# Nanobody replacements against the Spo0A C-terminal domain

The target is a sporulation initiation factor Spo0A C-terminal domain-containing protein from Bacillota.

Target sequence: MTKTERTIYALVGPVRYNTLSFSLAIDTAMELLFVRKIAMDDIRVTRDIYAPTAARLGKTTTAVSRQIVRLCNLCWDTMQDTGEVEQYIGKPIRDLRAPNEMIFYLAFFVHFDQPFYRVVQNVPALLF

Starting nanobody (the binder), numbered sequentially: EVQLVESGGGLVQPGGSLRLSCAASGFTISNAFMSWVRQAPGKGLEWVSYISDDSSIINYADSVKGRFTISRDNSKNTLYLQMNSLRAEDTASYYCARVNIAQLSVDVWGQGTLVTVSS

In silico complex, binder last:
Amino acid sequence: MTKTERTIYALVGPVRYNTLSFSLAIDTAMELLFVRKIAMDDIRVTRDIYAPTAARLGKTTTAVSRQIVRLCNLCWDTMQDTGEVEQYIGKPIRDLRAPNEMIFYLAFFVHFDQPFYRVVQNVPALLF
Amino acid sequence: EVQLVESGGGLVQPGGSLRLSCAASGFTISNAFMSWVRQAPGKGLEWVSYISDDSSIINYADSVKGRFTISRDNSKNTLYLQMNSLRAEDTASYYCARVNIAQLSVDVWGQGTLVTVSS
């Protein structure tokens, strides 16, 4: 299992649903952010994540995006139910602004082994 | 094209106030991590303030804490710096900056606006 697959399994457990599109979407986000150095605000999720994932799987972008959104919502609901929002995200956020934010939270968590908001609170000291 | 354009700089007396604006185009500041950075004449860059994408993390350099306030208005796609109790040592060019949090760096700079604090 990849690091991303292990993280999904640790969060939501053994699910019967195919998680491959979600794992690939998170890995694609990590490639864009940390290898290609594209700023998060410049990433267009449908164009840059869903469409390439769909192409790899031989599926439509619509089918892939709906599957990924369902798994984003499952991760969010599970984090809330288990009290793990702060563990994975780094602060006790009340809601997601959009389901696709989960892709970026998990991309940061997988890459840094730290929750997103713990990483970003160090930005001022690291800029200068 | 991604751009940041600062305005609101000028000449002000010590103890005075100014509000700097930074108009963003080519991206939406509501999902962006933003900063103000200044450069005094003949000196290096100095970080001033930082605001996270949802405004839940706001930080200031010790030199401005209590006097300066960073904010954003997402409906106008604009970042602000309210500067109160200005001092001569606040004289600098003030730059608006977009932060790339994945790379822990600035990826978009404005052209700057000059603030001069003198009698």
């Amino acid at each position: 299992m990849t690091k991303t697959e292990r993280t999904i399994y640790a969060l939501v457990g053994p699910v019967r649903y195919n998680t491959l599109s979600f794992s690939l979407a998170i890995d694609t986000a990590m490639e864009l952010l940390f290898v290609r150095k594209i700023a998060m605000d410049d990433i267009r999720v449908t164009r840059d994540i869903y469409a390439p994932t769909a192409a790899r799987l031989g599926k439509t972008t619509t089918a892939v995006s709906r599957q990924i959104v369902r798994l984003c919502n499952l991760c969010w609901d599970t984090m809330q139910d288990t009290g793990e929002v702060e563990q994975y995200i780094g602060k006790p956020i009340r809601d997601l602004r959009a389901p696709n934010e989960m892709i970026f939270y998990l991309a940061f968590f997988v890459h840094f082994d730290q929750p997103f908001y713990r990483v970003v609170q160090n930005v001022p000291a690291l800029l200068f | 094209e991604v751009q940041l354009v600062e305005s609101g700089g000028g000449l002000v007396q010590p103890g005075g106030s100014l509000r700097l604006s930074c108009a963003a185009s080519g991206f939406t500041i509501s999902n962006a991590f933003m900063s103000w950075v200044r450069q005094a004449p003949g000196k290096g860059l100095e970080w001033v303030s930082y605001i996270s994408d949802d405004s839940s993390i706001i930080n200031y350099a010790d030199s401005v804490k209590g006097r300066f306030t960073i904010s954003r208005d997402n409906s106008k796609n604009t970042l602000y710096l309210q500067m109160n109790s200005l001092r001569a040592e606040d004289t600098a060019s003030y730059y608006c900056a977009r932060v790339n949090i994945a790379q822990l760096s600035v990826d978009v700079w404005g052209q700057g606006t000059l603030v001069t604090v003198s009698s």

Structures and outcomes alike are computed, so a prediction rather than an experiment decides each trial.

## Asn31Ser

What happens when the binder's Asn31, in CDR1, shortens to serine?

The calculation disfavors the replacement, and the start remains the working design. Asn31 only grazes the target's Asp41 and Arg97, and with serine the binder cannot be placed reliably. Such faint contacts leave the cause uncertain.

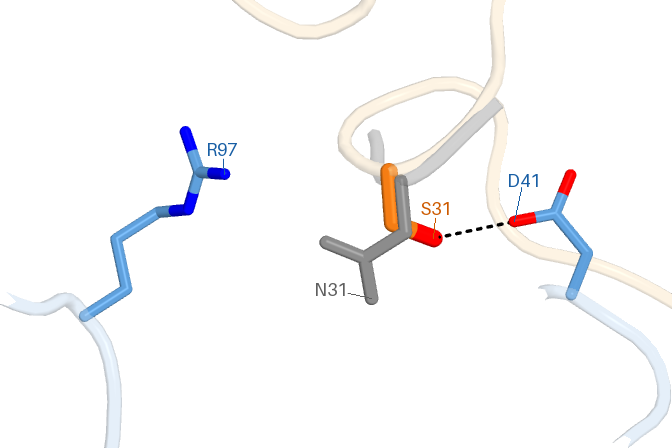
Asn31Ser beside the target's Asp41 and Arg97, with the old side chain gray, the new one orange and target residues blue. Here and below, any dashes link polar atoms that lie close in one sampled model; a bond that most other predictions lack is treated as absent in the text.

## Ser30Arg

How does arginine fare at the neighboring CDR1 position?

It is far inferior by the score and is dropped. The binder's Ser30 just brushes the target's Arg97, and the variant has no dependable pose. Arginine adds bulk and positive charge, but no modelled contact shows whether either is responsible.

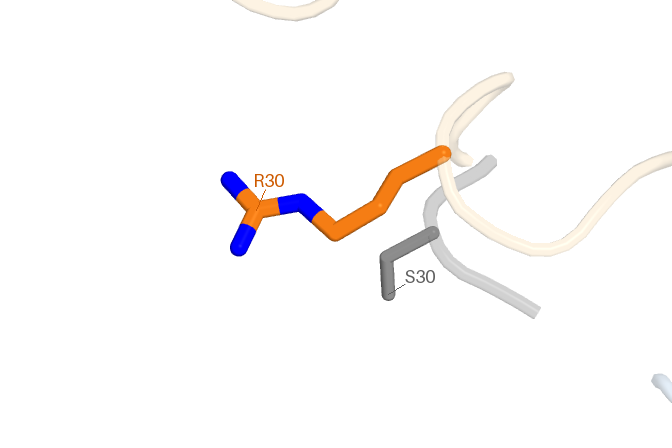
Ser30Arg, with no target residue near enough to be drawn.

## Asp107Thr

What follows from replacing Asp107, in CDR3, with threonine?

The calculation strongly disfavors it, so Asp107 stays. This binder residue lies near the target's Asp42, and removing one of two like charges might be expected to help. Instead, the predicted pose becomes uncertain. The contacts do not explain this, though the aspartate may support the shape of CDR3.

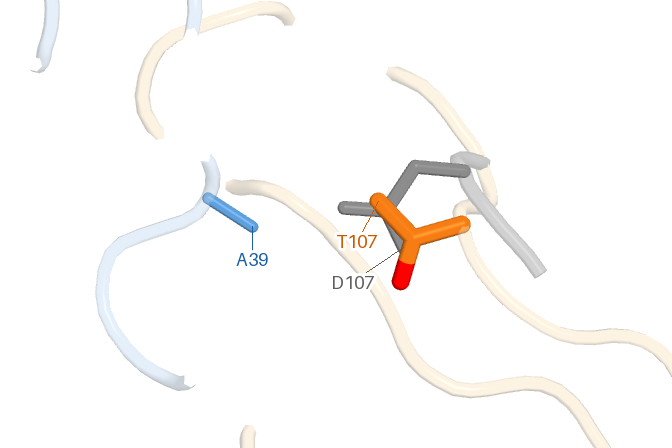
Asp107Thr near the target's Ala39.

## Leu104Pro

What does proline do in place of Leu104, within CDR3?

Leu104Pro is superior by the score and enters the working design. Leucine rests against the target's Leu126, whereas proline meets Val123, Leu126 and Leu127. Elsewhere, the binder's Asp53 gains a hydrogen bond to the target's Tyr117. Fuller coverage of a hydrophobic helical surface plausibly contributes to the gain.

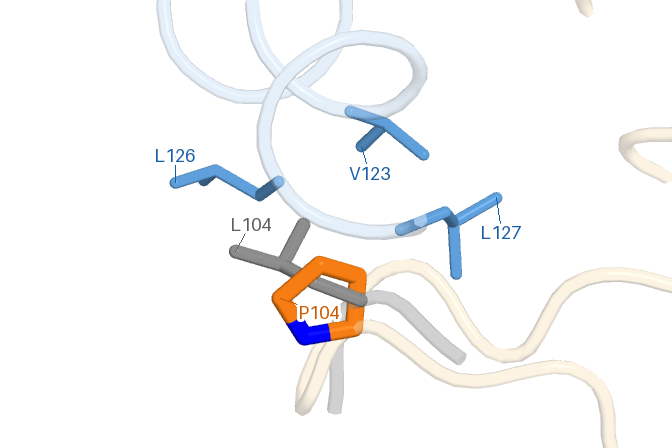
Leu104Pro with the target's Val123, Leu126 and Leu127.

## Asp53Ile

How does the calculation judge isoleucine at position 53, in CDR2?

It is heavily disfavored and is discarded. The binder's Asp53 forms a salt bridge with the target's Arg97 and a hydrogen bond with Tyr117. Isoleucine still touches Arg97, but its hydrocarbon side chain can make neither bond, which probably explains the drop. The binder also loses a hydrogen bond from Asn31 to the target's Arg97, along with packing by its own Asn59 and Arg98.

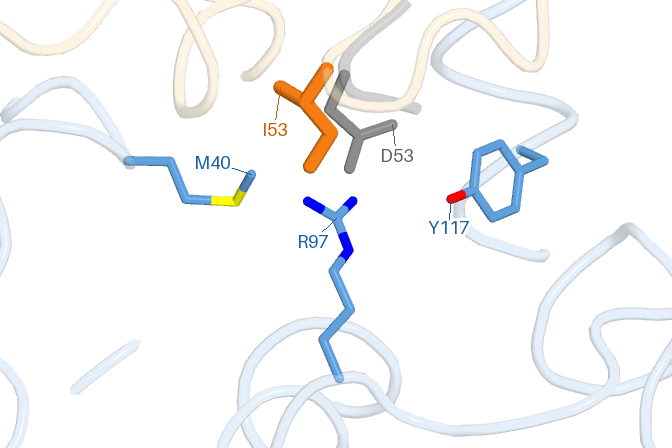
Asp53Ile among the target's Met40, Arg97 and Tyr117.

## Ser56Asp

What is the effect of aspartate in place of Ser56, also in CDR2?

The calculation favors it, and the working design now carries Asp56 alongside Pro104. Serine's hydrogen bond to the target's Lys91 becomes a salt bridge, and the binder's Asp53 gains packing against the target's Tyr117. Lysine's positive charge likely makes a carboxylate a better partner than a neutral hydroxyl.

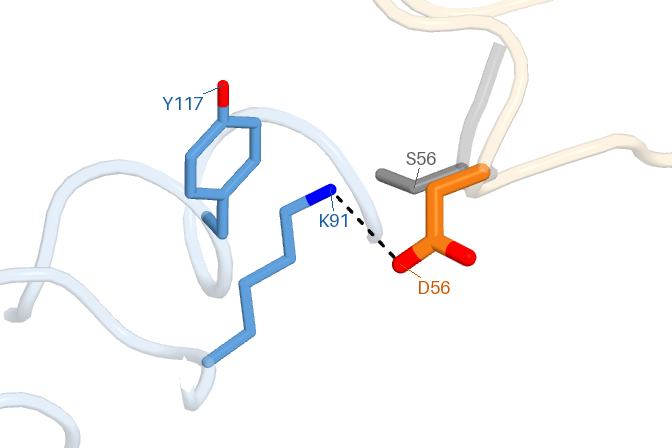
Ser56Asp with the target's Lys91 and Tyr117.

## Phe33Gln/Asp53Tyr/Arg98His

What comes of changing a residue in each CDR at once?

This variant is far inferior by the score, and none of it is kept. Beforehand, the binder's Phe33 lies against the target's Met40, Phe116 and Val120. Its Asp53 engages the target's Arg97 and Tyr117, and its Arg98 touches the target's Asp41 and pairs with Asp42. Afterward, no trustworthy pose emerges. The replacements make a hydrophobic contact residue polar and remove charged partners, but their separate effects are unknown.

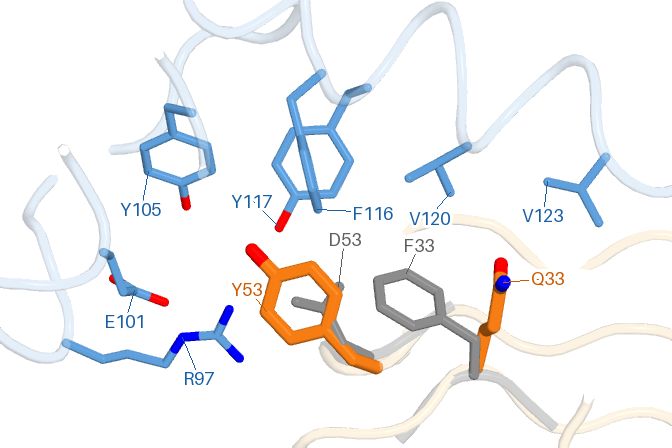
Asp53Tyr and Phe33Gln laid onto the earlier pose, near the target's Arg97, Phe116, Tyr117 and Val120.

## Ala102Gly

What happens when Ala102, in CDR3, becomes glycine?

The calculation disfavors this by a wide margin, so alanine stays. The binder's methyl group nestles against the target's Phe34 and Phe108, and without it the model finds no convincing placement. Glycine may leave a gap between these rings, loosen the loop, or both.

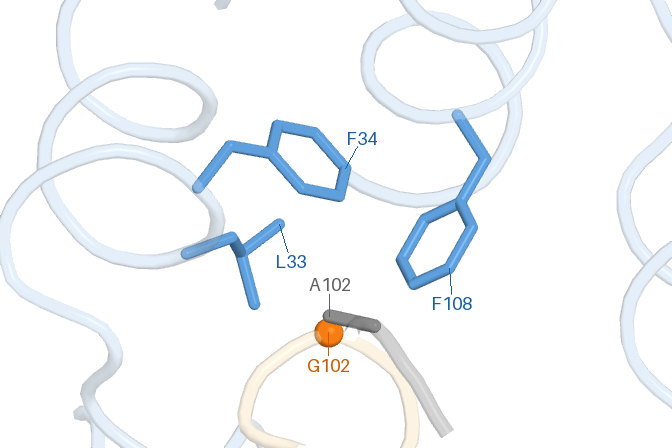
Ala102Gly laid onto the earlier pose, beside the target's Leu33, Phe34 and Phe108.

## Ser30Arg/Asn31Tyr/Ile101Val

How do two CDR1 replacements fare together with one in CDR3?

The combination is superior by the score, and all three join the working design. The binder's Ser30 has no steady contact, whereas Arg30 lies against the target's Arg97 and hydrogen-bonds to it through the backbone, despite their like charges. Tyr31 trades asparagine's hydrogen bond to Arg97 for packing. Val101 keeps isoleucine's contacts with the target's Phe108 and Val123 but exchanges Phe116 for Val120, against which the binder's Tyr50 no longer packs.

No single replacement can take the credit. Ser30Arg alone was strongly disfavored earlier, so its effect seems to depend on the surrounding sequence.

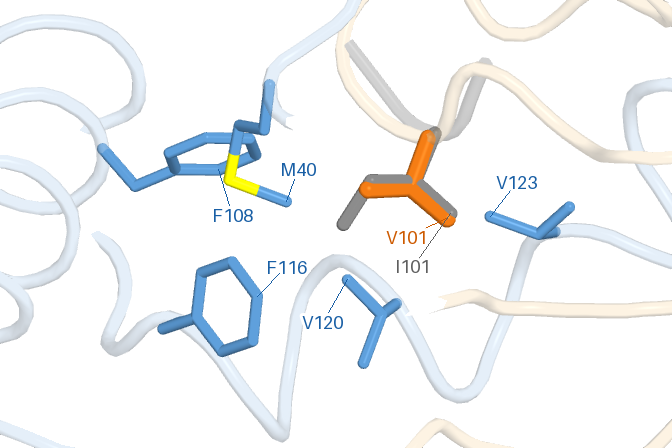
Ile101Val among the target's Met40, Phe108, Phe116, Val120 and Val123.

## Asp56Glu

What does lengthening the acidic side chain at CDR2 position 56 do?

The score is essentially unchanged, and the working design keeps Asp56. Glutamate forms the same salt bridge with the target's Lys91. Charge appears to matter more than exact length, perhaps because lysine is flexible enough to meet either acid.

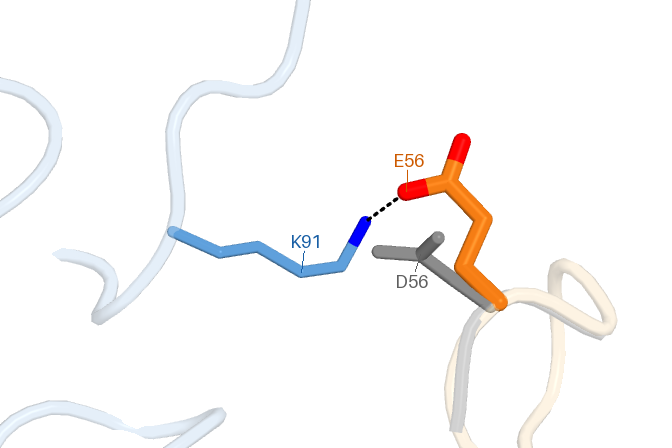
Asp56Glu with the target's Lys91.

## Pro104Tyr

How does tyrosine compare with proline at CDR3 position 104?

The calculation favors neither, so Pro104 remains. Tyrosine keeps proline's contacts with the target's Val123 and Leu126 and extends to Phe112 and Val119. The binder's framework residue Leu45 also gains contact with the target's Phe128. The position evidently has room for a large ring, but the extra packing brings no predicted advantage, and proline's rigidity seems dispensable.

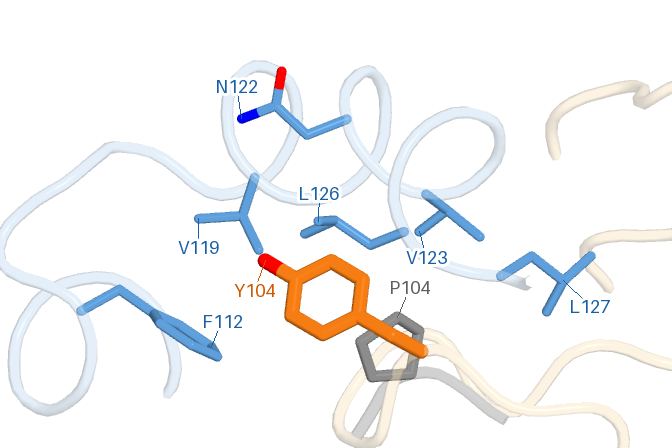
Pro104Tyr with the target's Phe112, Val119, Val123 and Leu126.

## Phe33Ile

What results when Phe33, in CDR1, becomes isoleucine?

Isoleucine is favored by the calculation and passes into the working design. Phenylalanine contacts the target's Phe116 and Val120, while isoleucine retains only Val120. Around it, however, the binder's Tyr50, Ile57 and Val101 gain packing against the target's Val120, Tyr117 and Phe116, respectively, although the binder's Val99 loses the target's Leu127. A smaller hydrophobic side chain may let its neighbors settle closer to the helix.

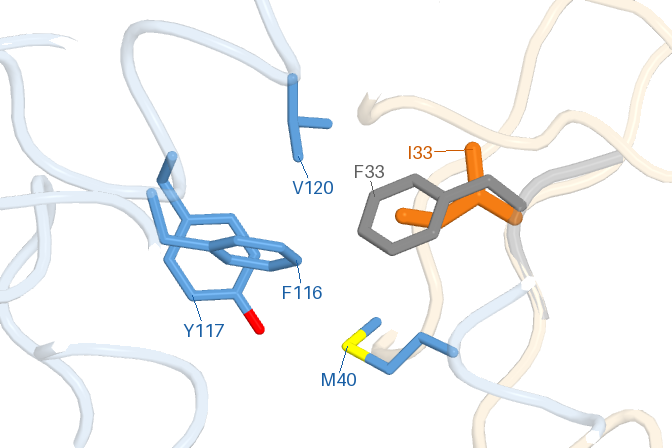
Phe33Ile with the target's Met40, Phe116, Tyr117 and Val120.

## Ser35Thr/Tyr50Thr/Asp56Ser

What happens with threonine at CDR1 position 35 and CDR2 position 50, plus serine back at 56?

By the score the variant is much inferior, and it is set aside. The binder's residue 35 only skims the target's Phe128 either way. Tyr50 covers the target's Val120, Val123 and Pro124 and hydrogen-bonds to the Val120 backbone, whereas threonine scarcely reaches Pro124 and Phe128. Ser56 reduces the salt bridge with the target's Lys91 to a hydrogen bond.

Elsewhere, the binder's Ala32 and Val99 gain contacts, while its Arg98, Val101 and Pro104 lose some. Losing the ring and the charge could both matter, but this trial cannot divide the blame.

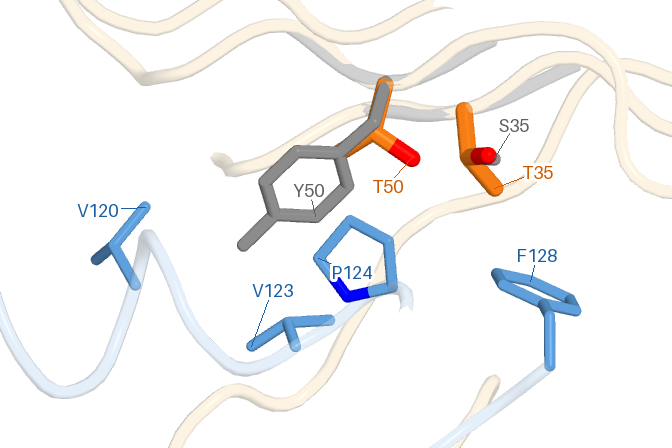
Tyr50Thr and Ser35Thr near the target's Val120, Val123, Pro124 and Phe128.

## Asp53Gln

How does a neutral but polar residue do at CDR2 position 53?

Glutamine is sharply disfavored by the calculation, and Asp53 is retained. It removes a like-charge pairing with the target's Glu101, but gives up the salt bridge to Arg97 and the hydrogen bond to Tyr117, making only glancing contact with Met40, Phe116 and Tyr117.

The binder's Asp54 picks up a salt bridge to the target's Arg97, while its Arg98 loses the target's Asp41 and its Val101 loses the target's Val120. Together with the isoleucine result, this suggests that a carboxylate is needed at this particular spot.

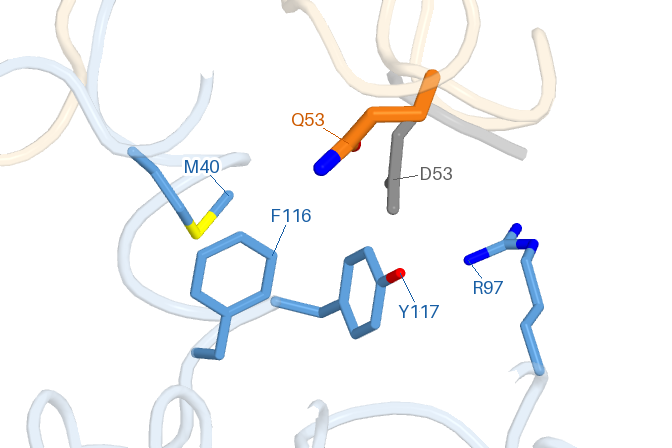
Asp53Gln with the target's Met40, Arg97, Phe116 and Tyr117.

## Tyr50Phe

What changes when Tyr50, in CDR2, loses its hydroxyl?

The two designs are about level by the score, and Tyr50 stays. Phenylalanine cannot hydrogen-bond to the backbone of the target's Val120, yet it preserves the packing against Val120, Val123 and Pro124. The ring therefore appears to supply most of this position's value.

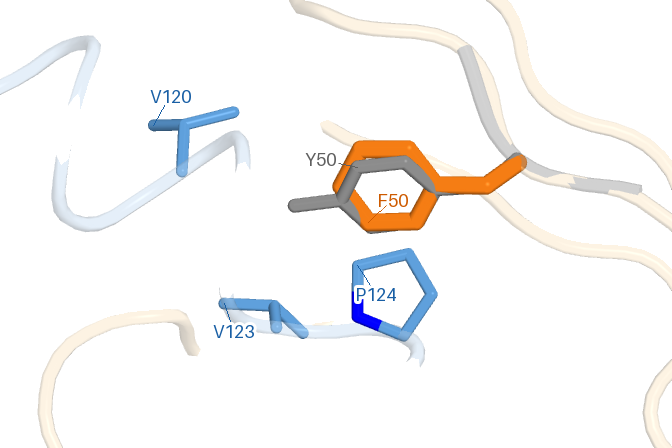
Tyr50Phe with the target's Val120, Val123 and Pro124.

## Ala102Trp

How does tryptophan fare at CDR3 position 102?

It proves far inferior by the score and is not adopted. Alanine fits against the target's Phe34 and Phe108, but the tryptophan variant cannot be positioned with confidence. Its bulky ring system probably overfills the space. Since glycine was also strongly disfavored, the site seems to call for a small side chain, but more than a hydrogen.

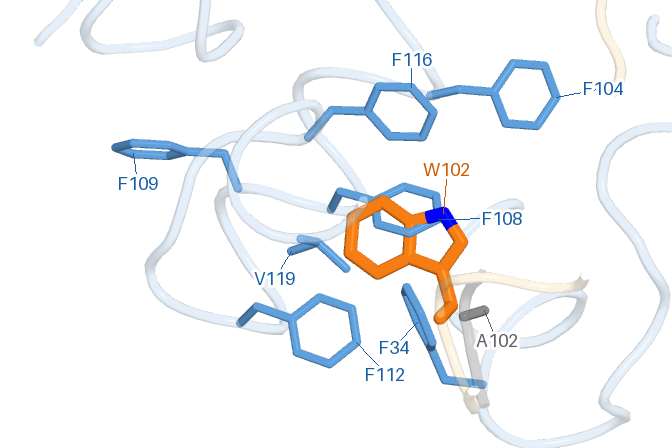
Ala102Trp laid onto the earlier pose, among target residues including Phe34, Phe108, Phe112 and Phe116.

## Ile57Phe

What does phenylalanine do in place of Ile57, in CDR2?

The calculation shows no real preference, leaving Ile57 in the working design. Isoleucine contacts the target's Tyr117, and phenylalanine adds Lys91 and Gln121. Meanwhile, the binder's Pro104 loses contact with the target's Leu127. That loss may offset the gains, or the added packing against polar residues may be worth little.

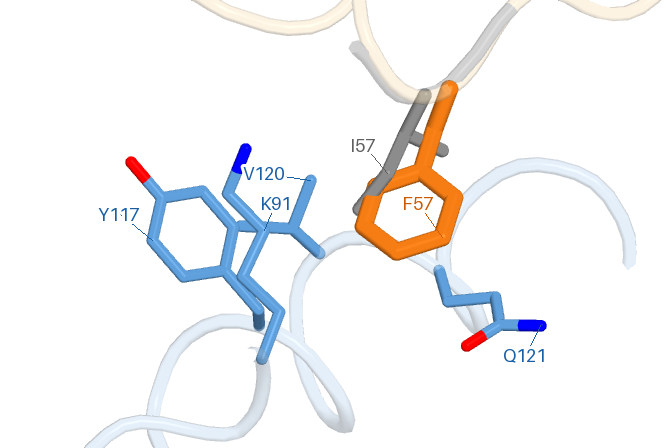
Ile57Phe with the target's Lys91, Tyr117, Val120 and Gln121.

## Val106Phe

What is the outcome of enlarging Val106, in CDR3, to phenylalanine?

The variant is inferior by the score, so valine is kept. Val106 touches the target's Phe128, and phenylalanine reaches Leu127 as well. These contacts do not account for the decline, although the larger ring could strain the binder's loop.

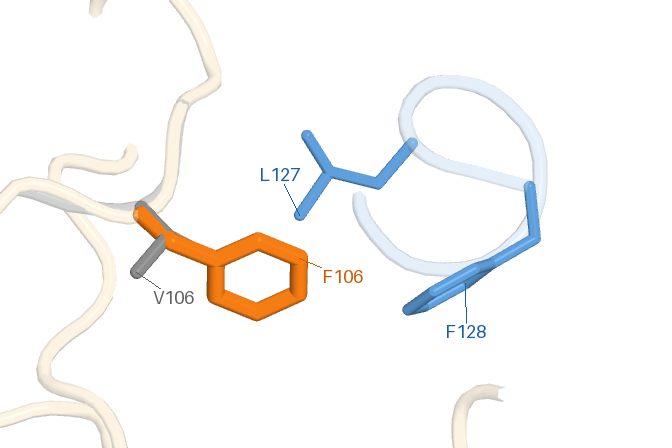
Val106Phe with the target's Leu127 and Phe128.

## The resulting design

The best design overall carries Ser30Arg/Asn31Tyr/Phe33Ile/Ser56Asp/Ile101Val/Leu104Pro. It is far superior to the start by the score, and its interface is predicted with confidence.

Final sequence: EVQLVESGGGLVQPGGSLRLSCAASGFTIRYAIMSWVRQAPGKGLEWVSYISDDSDIINYADSVKGRFTISRDNSKNTLYLQMNSLRAEDTASYYCARVNVAQPSVDVWGQGTLVTVSS

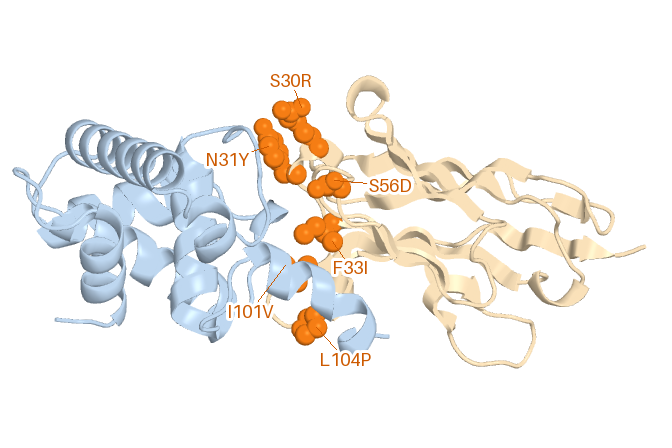
The whole final complex, with the target pale blue, the binder pale orange and side chains that differ from the start as orange spheres.

## What this target wants from a binder

The predictions favor well-fitted hydrophobic side chains against the target's helices. In the binder, that means alanine at 102 against the target's Phe34 and Phe108, isoleucine at 33 against its Val120, and an aromatic ring at 50 across its Val120, Val123 and Pro124. The binder's Val101 also occupies this hydrophobic surface, while its Val37, Trp47 and Val106 meet the target's Phe128. Binder position 104 accepts proline or tyrosine, and 57 accepts isoleucine or phenylalanine.

They also favor complementary charges. The binder needs aspartate at 53 for the target's Arg97 and Tyr117, and does well with either acid at 56 for the target's Lys91. Its Arg98 pairs with the target's Asp41 and Asp42, though it was never varied alone. The binder's Arg30 and Tyr31, beside the target's Arg97, are supported only in combination with Val101.

The calculations argue against neutral residues at binder position 53, glycine or tryptophan at 102, threonine at 107, serine at 31 and phenylalanine at 106. Adding bulk simply to reach more of the target brings no predicted benefit at 57, 104 or 106.